Q: What surface of the DUF1801 domain-containing protein from Staphylococcus does this nanobody cover?

The target sequence is: MESTDVIVQKNGTFILGFSKAKPHFAVAPEKHTLDTFAKEIEKTGYQMTKMFMKIKWTDEVNYTLLYDIIDFNIHDKKDSRFFWRQ

The starting binder is: QVQLQESGGGLVQSGGSLRLSCAASRNSSGFHPGGWYRQAPGNQRELVASIYSNGYTLYVDSVKGRFTISRDIAENTVYLQMNSLNPEDTAVYYCKGRFDEYGRYDYYWGKGTQVTVSS

Predicted structure:
Amino acid sequence: MESTDVIVQKNGTFILGFSKAKPHFAVAPEKHTLDTFAKEIEKTGYQMTKMFMKIKWTDEVNYTLLYDIIDFNIHDKKDSRFFWRQ
Amino acid sequence: QVQLQESGGGLVQSGGSLRLSCAASRNSSGFHPGGWYRQAPGNQRELVASIYSNGYTLYVDSVKGRFTISRDIAENTVYLQMNSLNPEDTAVYYCKGRFDEYGRYDYYWGKGTQVTVSS
């Protein structure tokens, strides 16, 4: 992912990034979070890389998964002193 | 309408155990009870434990090894087993649920249940 179109942050730490491409949008929640939810992401059929998952414009959006990813990052990083996970 | 109801609080001696329950008033598409918070007088409400749709759990350091969060998906109920309680665990405990249907990202709190740990 060469650029991120939207960044969500909380208390000075990165939570989630979105990028737009022609066939999909990409969701970048950091590697640790992708690893934590890897089995659930596989169940959706979304393509996953080391750094993001891709949701085609024709896919149904799994809101439960997305909001779990957001909540997990907020909770897991609540005491973080860094923008990125180290 | 959806309301969260906590139960299981009370007075317990140091070293004791309690089990909290949180249930939604009805099963609702998009509603997910999944976290416990607590608030002692004069403090901000703080996360205690959370559980996600994949079963992964998070705990704050002060409760790791003593508290266990779990969920009954069929009953739409979340539990907090609290063991080896000490007076510093005294607080009002709140259940938090999420409504995430059709792009909504709303949270709902229960009314809270008092946990008091005597020395």

A: It covers a mostly helical patch where aromatic side chains, including Phe37, Tyr67, Phe72 and His75, mix with the acidic Glu40, Asp68 and Asp71. Numbering is sequential along each chain, not by an antibody scheme. All structures and binding effects here are computed, not measured.

Q: What happens when the binder takes p.Asn54Gln and p.Arg104Thr?

A: In CDR2, Asn54 hydrogen-bonds to the target's Thr36 backbone and rests against Phe37 and Glu40; Arg104, in CDR3, has no stable contact. Predicted binding is greatly reduced. Gln54 keeps only Glu40 and Thr104 finds no partner, so the lost hydrogen bond may matter.

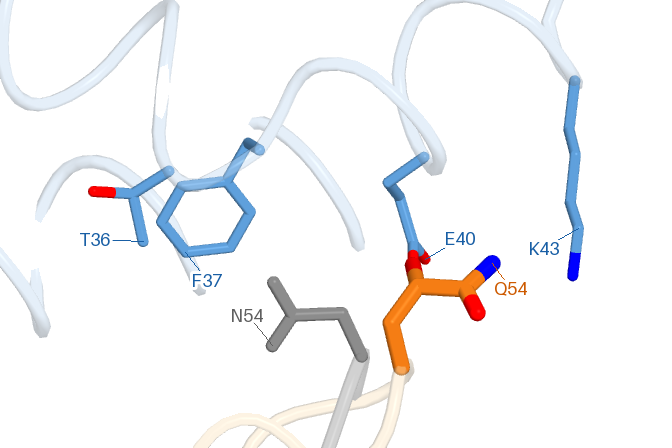
Position 54 with p.Asn54Gln near target Thr36, Phe37 and Glu40, with the old side chain gray, the new orange and target residues blue. Throughout, dashed lines are the polar contacts of just the one model drawn; only those that persist from model to model count as bonds in the text.

Q: What about p.Tyr52Lys?

A: This CDR2 tyrosine lies against target Phe37, Asp68, Asp71, Phe72 and His75, and hydrogen-bonds to His75. The mutant has far lower predicted binding and cannot be placed reliably. Lysine's charge might suit the aspartates, but a thin chain probably cannot replace the broad ring.

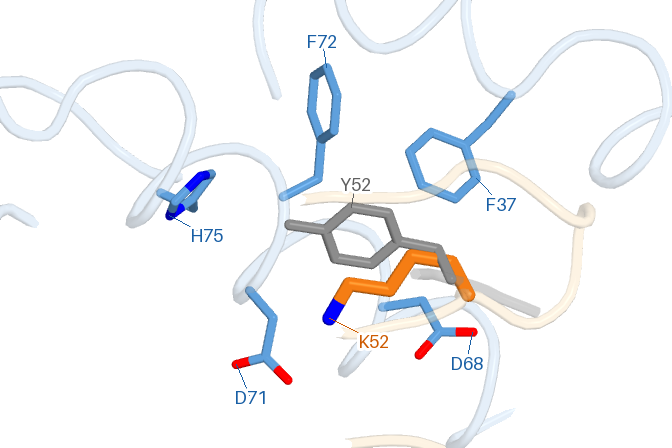
The p.Tyr52Lys site among target Phe37, Asp68, Asp71, Phe72 and His75.

Q: And p.Asn54Gln alone?

A: It replaces the same asparagine bonded to the target's Thr36 backbone. Predicted binding is again sharply reduced, with no dependable pose. In this background, glutamine's extra methylene may carry the amide past its partner.

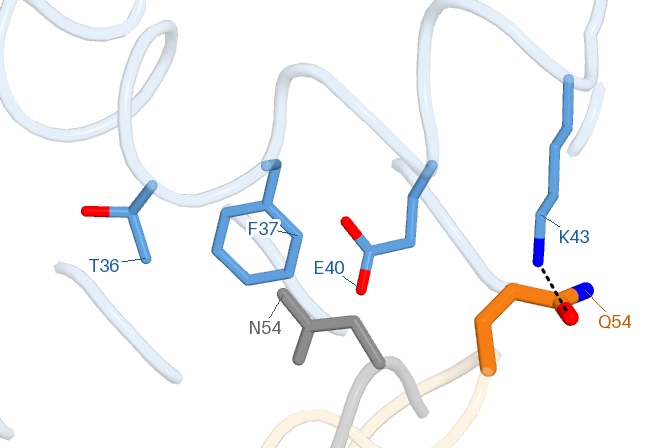
The p.Asn54Gln site beside target Thr36, Phe37 and Glu40.

Q: How do p.Gly30Arg and p.Pro33Tyr fare in CDR1?

A: Neither original residue holds a lasting target contact. Predicted binding is improved, and both are carried forward. Tyr33 meets target His75, while Arg30 has no steady partner. The ring may add useful surface, but replacing glycine and proline could also reshape the loop, so neither mutation gets sole credit.

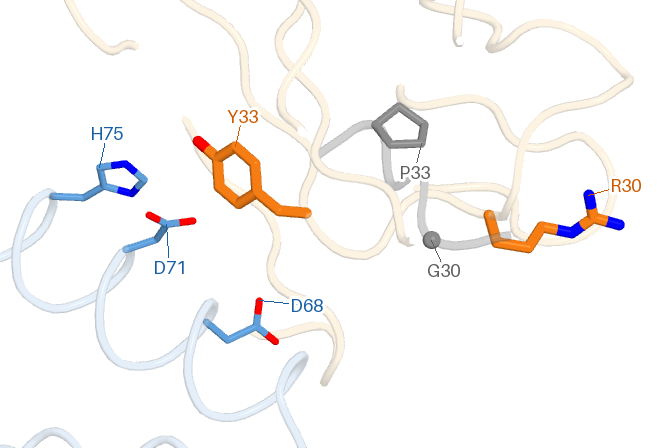
Mutations p.Gly30Arg and p.Pro33Tyr with target Asp68, Asp71 and His75, the old binder overlaid on the new pose.

Q: What does p.Asn54Gln do in this background?

A: Asn54 now touches target Phe37 and Glu40 without the Thr36 hydrogen bond. Predicted binding is improved, making this the best design so far. Gln54 only grazes Glu40 and Asp68, and binder Asp100 hydrogen-bonds to target Thr64 in place of binder His32. There may be less to lose now at position 54, but the contacts do not clearly explain the gain.

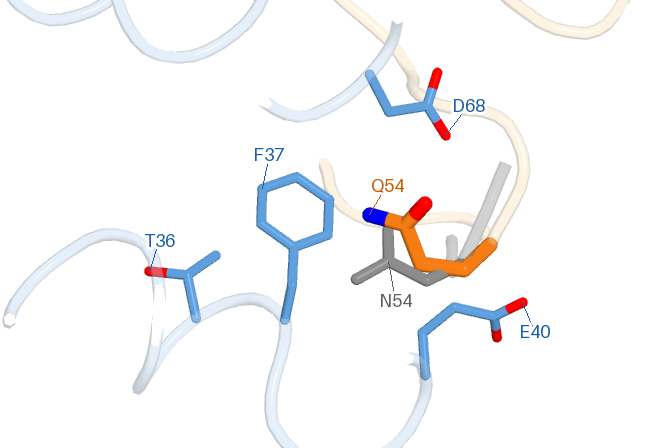
The p.Asn54Gln site with target Thr36, Phe37, Glu40 and Asp68.

Q: What comes of p.Tyr52Asn with p.Tyr107Lys?

A: Tyr52 covers target Asp68, Asp71, Phe72 and His75, while CDR3's Tyr107 touches and hydrogen-bonds to Asp71. Against the best design so far, predicted binding is heavily reduced. No trustworthy pose emerges; losing both rings probably strips away too much packing.

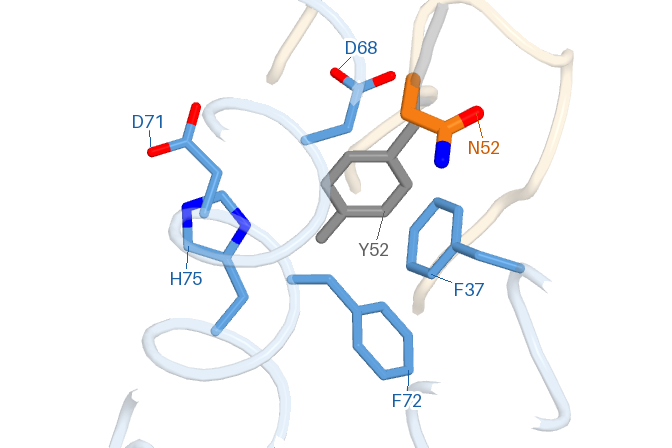
The p.Tyr52Asn mutant overlaid on the earlier pose, near target Asp68, Asp71, Phe72 and His75.

Q: And p.His32Asn?

A: His32, in CDR1, now only brushes target Thr64. This mutation improves predicted binding and is kept. Asn32 sits against Thr64 and hydrogen-bonds to it, as does binder Tyr105, while binder Arg98 gains a bond to the target's Tyr67 backbone. Binder Asp100 releases Thr64, and Val60 leaves target Lys78. The smaller amide may let both loops settle around the threonine.

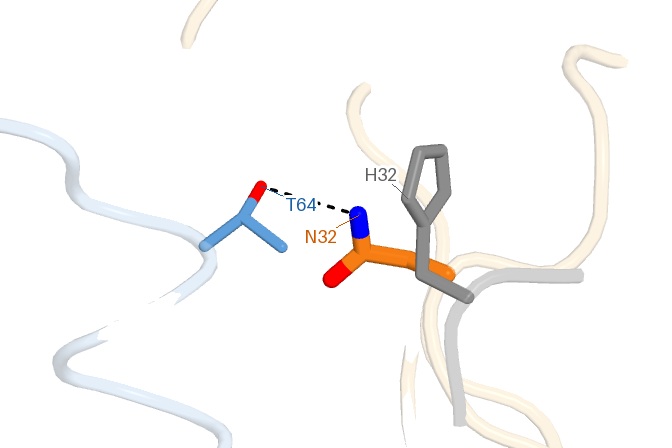
The p.His32Asn site beside target Thr64.

Q: What about p.Arg98Tyr and p.Tyr105Gln in CDR3?

A: Arg98 forms salt bridges with target Asp68 and Asp71 and contacts Tyr67. Tyr105 lies along target Tyr63, Thr64 and Tyr67. Predicted binding is much reduced, and the placement is uncertain. Charge pairing and aromatic packing are removed together, so either could be responsible.

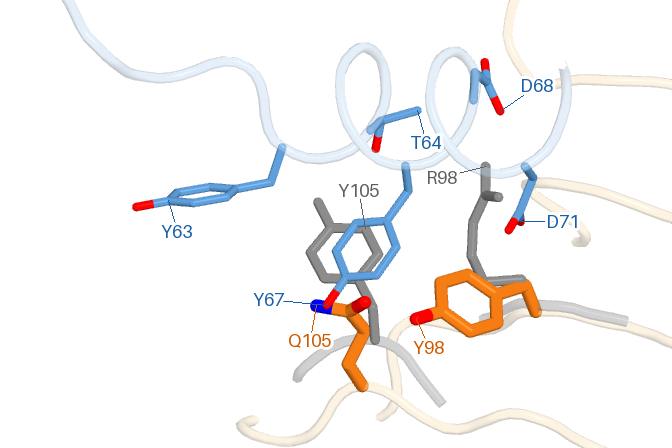
The p.Arg98Tyr and p.Tyr105Gln mutant overlaid on the earlier pose, with target Tyr63, Thr64, Tyr67, Asp68 and Asp71.

Q: How does p.Tyr52Gln do alongside p.Ser53Thr?

A: Tyr52 spans the target from Phe37 to His75, and Ser53 hydrogen-bonds to Asp68 through backbone and side chain. The pair greatly reduces predicted binding, leaving no credible pose. The missing ring is a likely cause, though threonine's methyl could also crowd the aspartate.

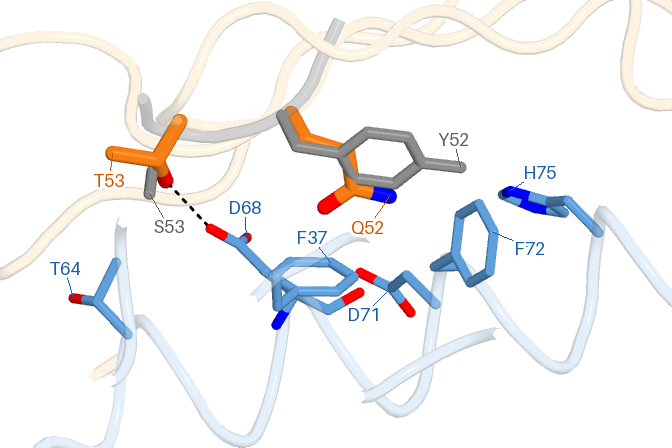
Mutations p.Tyr52Gln and p.Ser53Thr near target Phe37, Asp68, Phe72 and His75.

Q: And p.Arg98Ser with p.Tyr105Phe?

A: Arg98 pairs with the target's aspartates, and Tyr105 hydrogen-bonds to its Thr64. Predicted binding is steeply reduced. Ser98 hardly reaches Thr64 and Asp68, while Phe105 keeps Tyr63 and Tyr67 but has no hydroxyl to offer. The binder shifts, losing contacts from Asn32, Tyr33 and Ser50 and bringing its Asp61 near the like-charged target Asp79. The removed polar groups probably help fix its orientation.

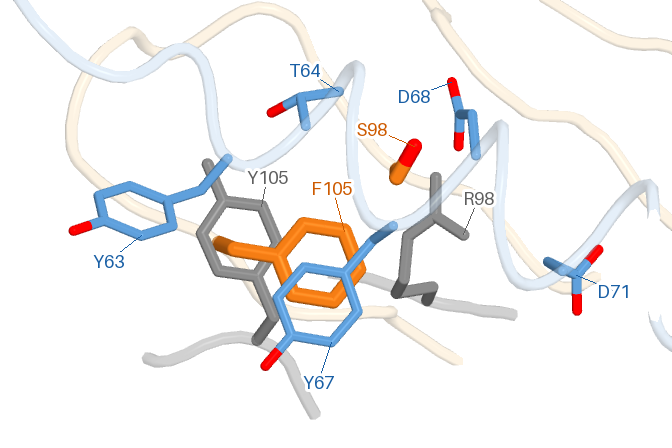
Mutations p.Arg98Ser and p.Tyr105Phe with target Tyr63, Thr64, Tyr67, Asp68 and Asp71.

Q: What does p.Ser50Thr do?

A: Ser50, in CDR2, hydrogen-bonds to target His75. With threonine, predicted binding is reduced. Thr50 touches His75 without that bond, and although binder Tyr33 gains one there and reaches Asp71, Arg98 loses its bond to the target's Tyr67 backbone. The added methyl may disturb a close fit.

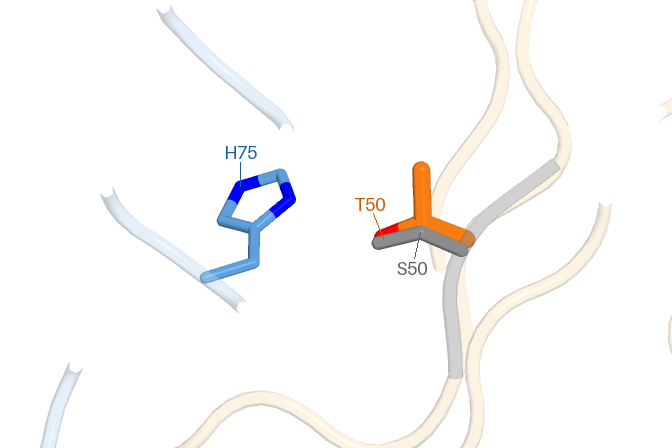
The p.Ser50Thr site beside target His75.

Q: What about p.Leu58Met with p.Arg98Lys?

A: Leu58, in CDR2, rests on target Phe72, His75 and Asp76, and Arg98 bridges Asp68 and Asp71. Predicted binding is far weaker, with no reliable arrangement. Lysine keeps the charge but lacks arginine's forked hydrogen-bonding head, which may matter, though the more flexible methionine could share the blame.

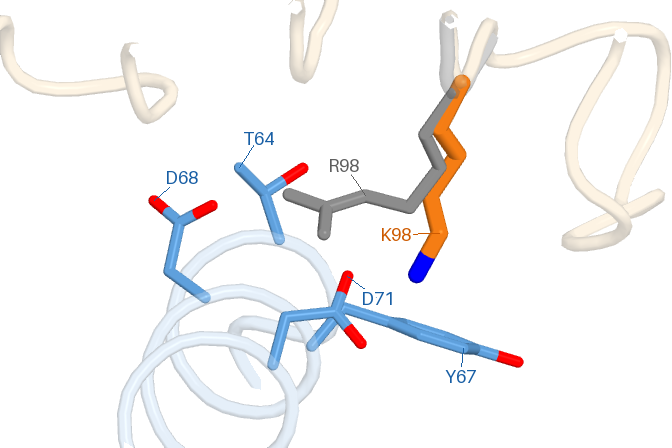
The p.Arg98Lys mutant overlaid on the earlier pose, near target Tyr67, Asp68 and Asp71.

Q: And p.Tyr56Leu with p.Leu58Val?

A: These CDR2 residues both contact target Phe72, with Tyr56 also on Thr36 and Leu58 on His75 and Asp76. The result is reduced predicted binding. Leu56 meets only Phe37 and Val58 only Phe72, while binder Ser50 and Tyr52 lose some hold on His75. Smaller side chains seem to leave this patch underfilled.

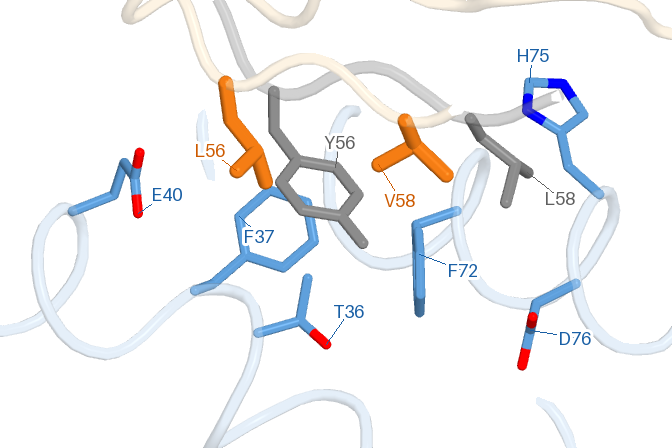
Mutations p.Tyr56Leu and p.Leu58Val near target Thr36, Phe37, Phe72, His75 and Asp76.

Q: How does p.Arg98Phe fare?

A: It removes the arginine engaging target Tyr67, Asp68 and Asp71. Predicted binding is greatly reduced. The binder moves, Phe98 lands on target Glu40, and Asn32, Tyr33 and Ser50 lose contacts. As a lone mutation, it suggests that the arginine anchors the pose in a way a neutral ring cannot.

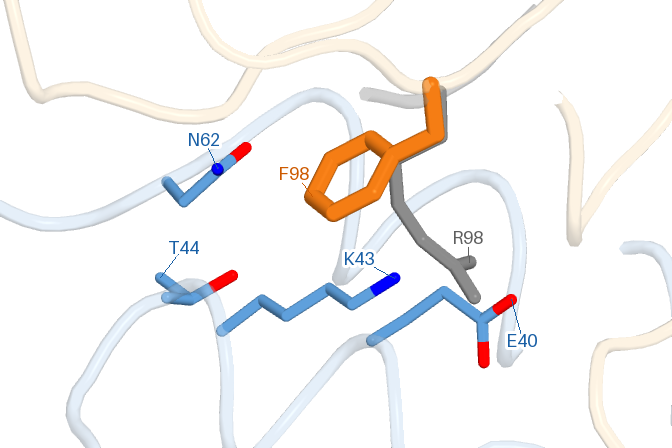
The p.Arg98Phe site near target Glu40, Lys43 and Thr44, the old binder overlaid on the new pose.

Q: What about p.Tyr56Trp with p.Tyr107Arg?

A: Tyr56 leans on target Thr36 and Phe72, and Tyr107 hydrogen-bonds to Asp71. This mutant shows strongly reduced predicted binding and no convincing pose. Tryptophan may be too bulky, or arginine may compete with binder Arg98 for Asp71; the pairing leaves that open.

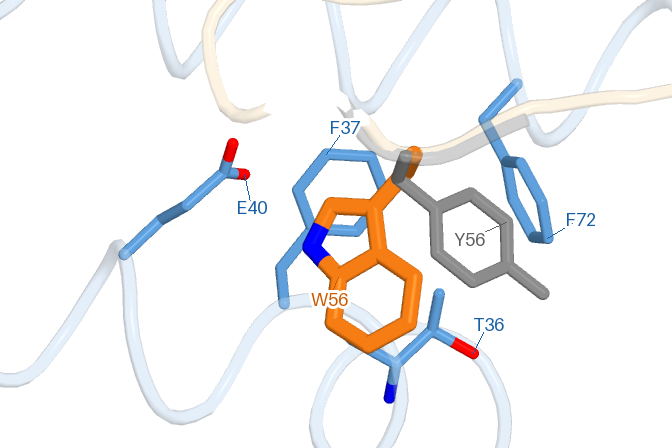
The p.Tyr56Trp site near target Thr36, Phe37, Glu40 and Phe72.

Q: And p.Ser50Asn with p.Tyr56Arg?

A: Ser50 bonds to target His75, and Tyr56 touches Thr36 and Phe72. Predicted binding is reduced by a wide margin. Arg56 gains a salt bridge with target Glu40 and a bond to the Thr36 backbone, and Asn50 bonds to Asp71. However, binder Tyr33 and Tyr52 leave His75, and the new polar contacts apparently cannot compensate.

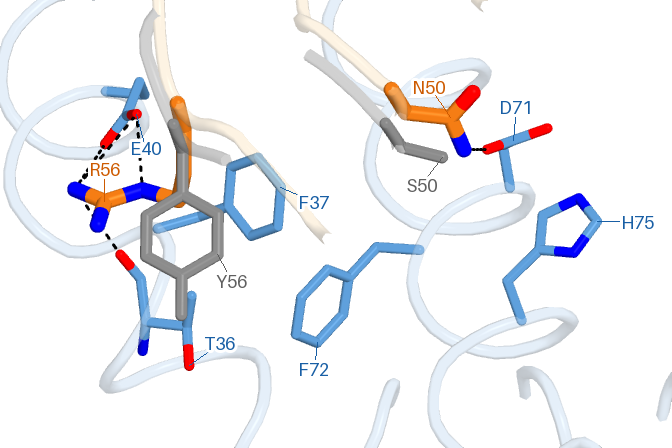
Mutations p.Ser50Asn and p.Tyr56Arg near target Thr36, Glu40, Asp71, Phe72 and His75.

Q: Which design is best overall?

A: The one combining p.Gly30Arg, p.His32Asn, p.Pro33Tyr and p.Asn54Gln. Its predicted binding is greatly improved over the start, and its modelled interface is confident.

Its sequence is: QVQLQESGGGLVQSGGSLRLSCAASRNSSRFNYGGWYRQAPGNQRELVASIYSQGYTLYVDSVKGRFTISRDIAENTVYLQMNSLNPEDTAVYYCKGRFDEYGRYDYYWGKGTQVTVSS

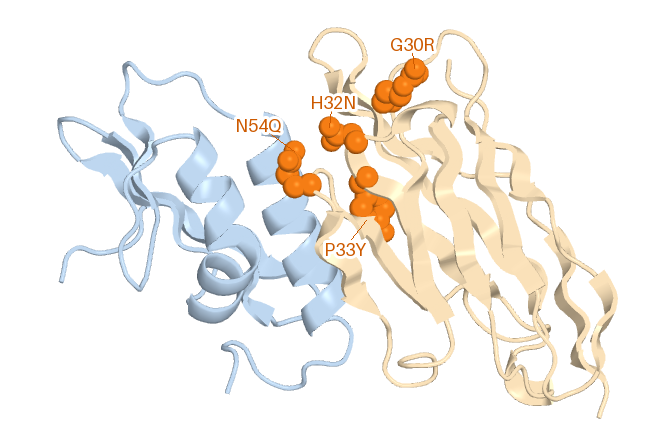
The final complex, with the target pale blue, the binder pale orange and side chains that differ from the start as orange spheres.

Q: What does this target want from a binder?

A: The predictions favor arginine at binder position 98, paired with target Asp68 and Asp71, and tyrosine at 52, spread across the patch around Phe72 and His75. Single mutations support both. Target His75 is best surrounded by binder Tyr33, framework Tyr37 and Leu47, and a small hydrogen-bonding Ser50, while target Thr64 suits a compact amide at 32.

Binder Ser53, Leu58 and the tyrosines at 56, 105 and 107 also look worth keeping, though they change only in paired mutants. Glutamine at 54 is favored only after the changes at 30 and 33. The predictions argue against enlarging Ser50, shrinking the side chains over Phe72, or trading interface tyrosines for positive charges simply because the surface is acidic.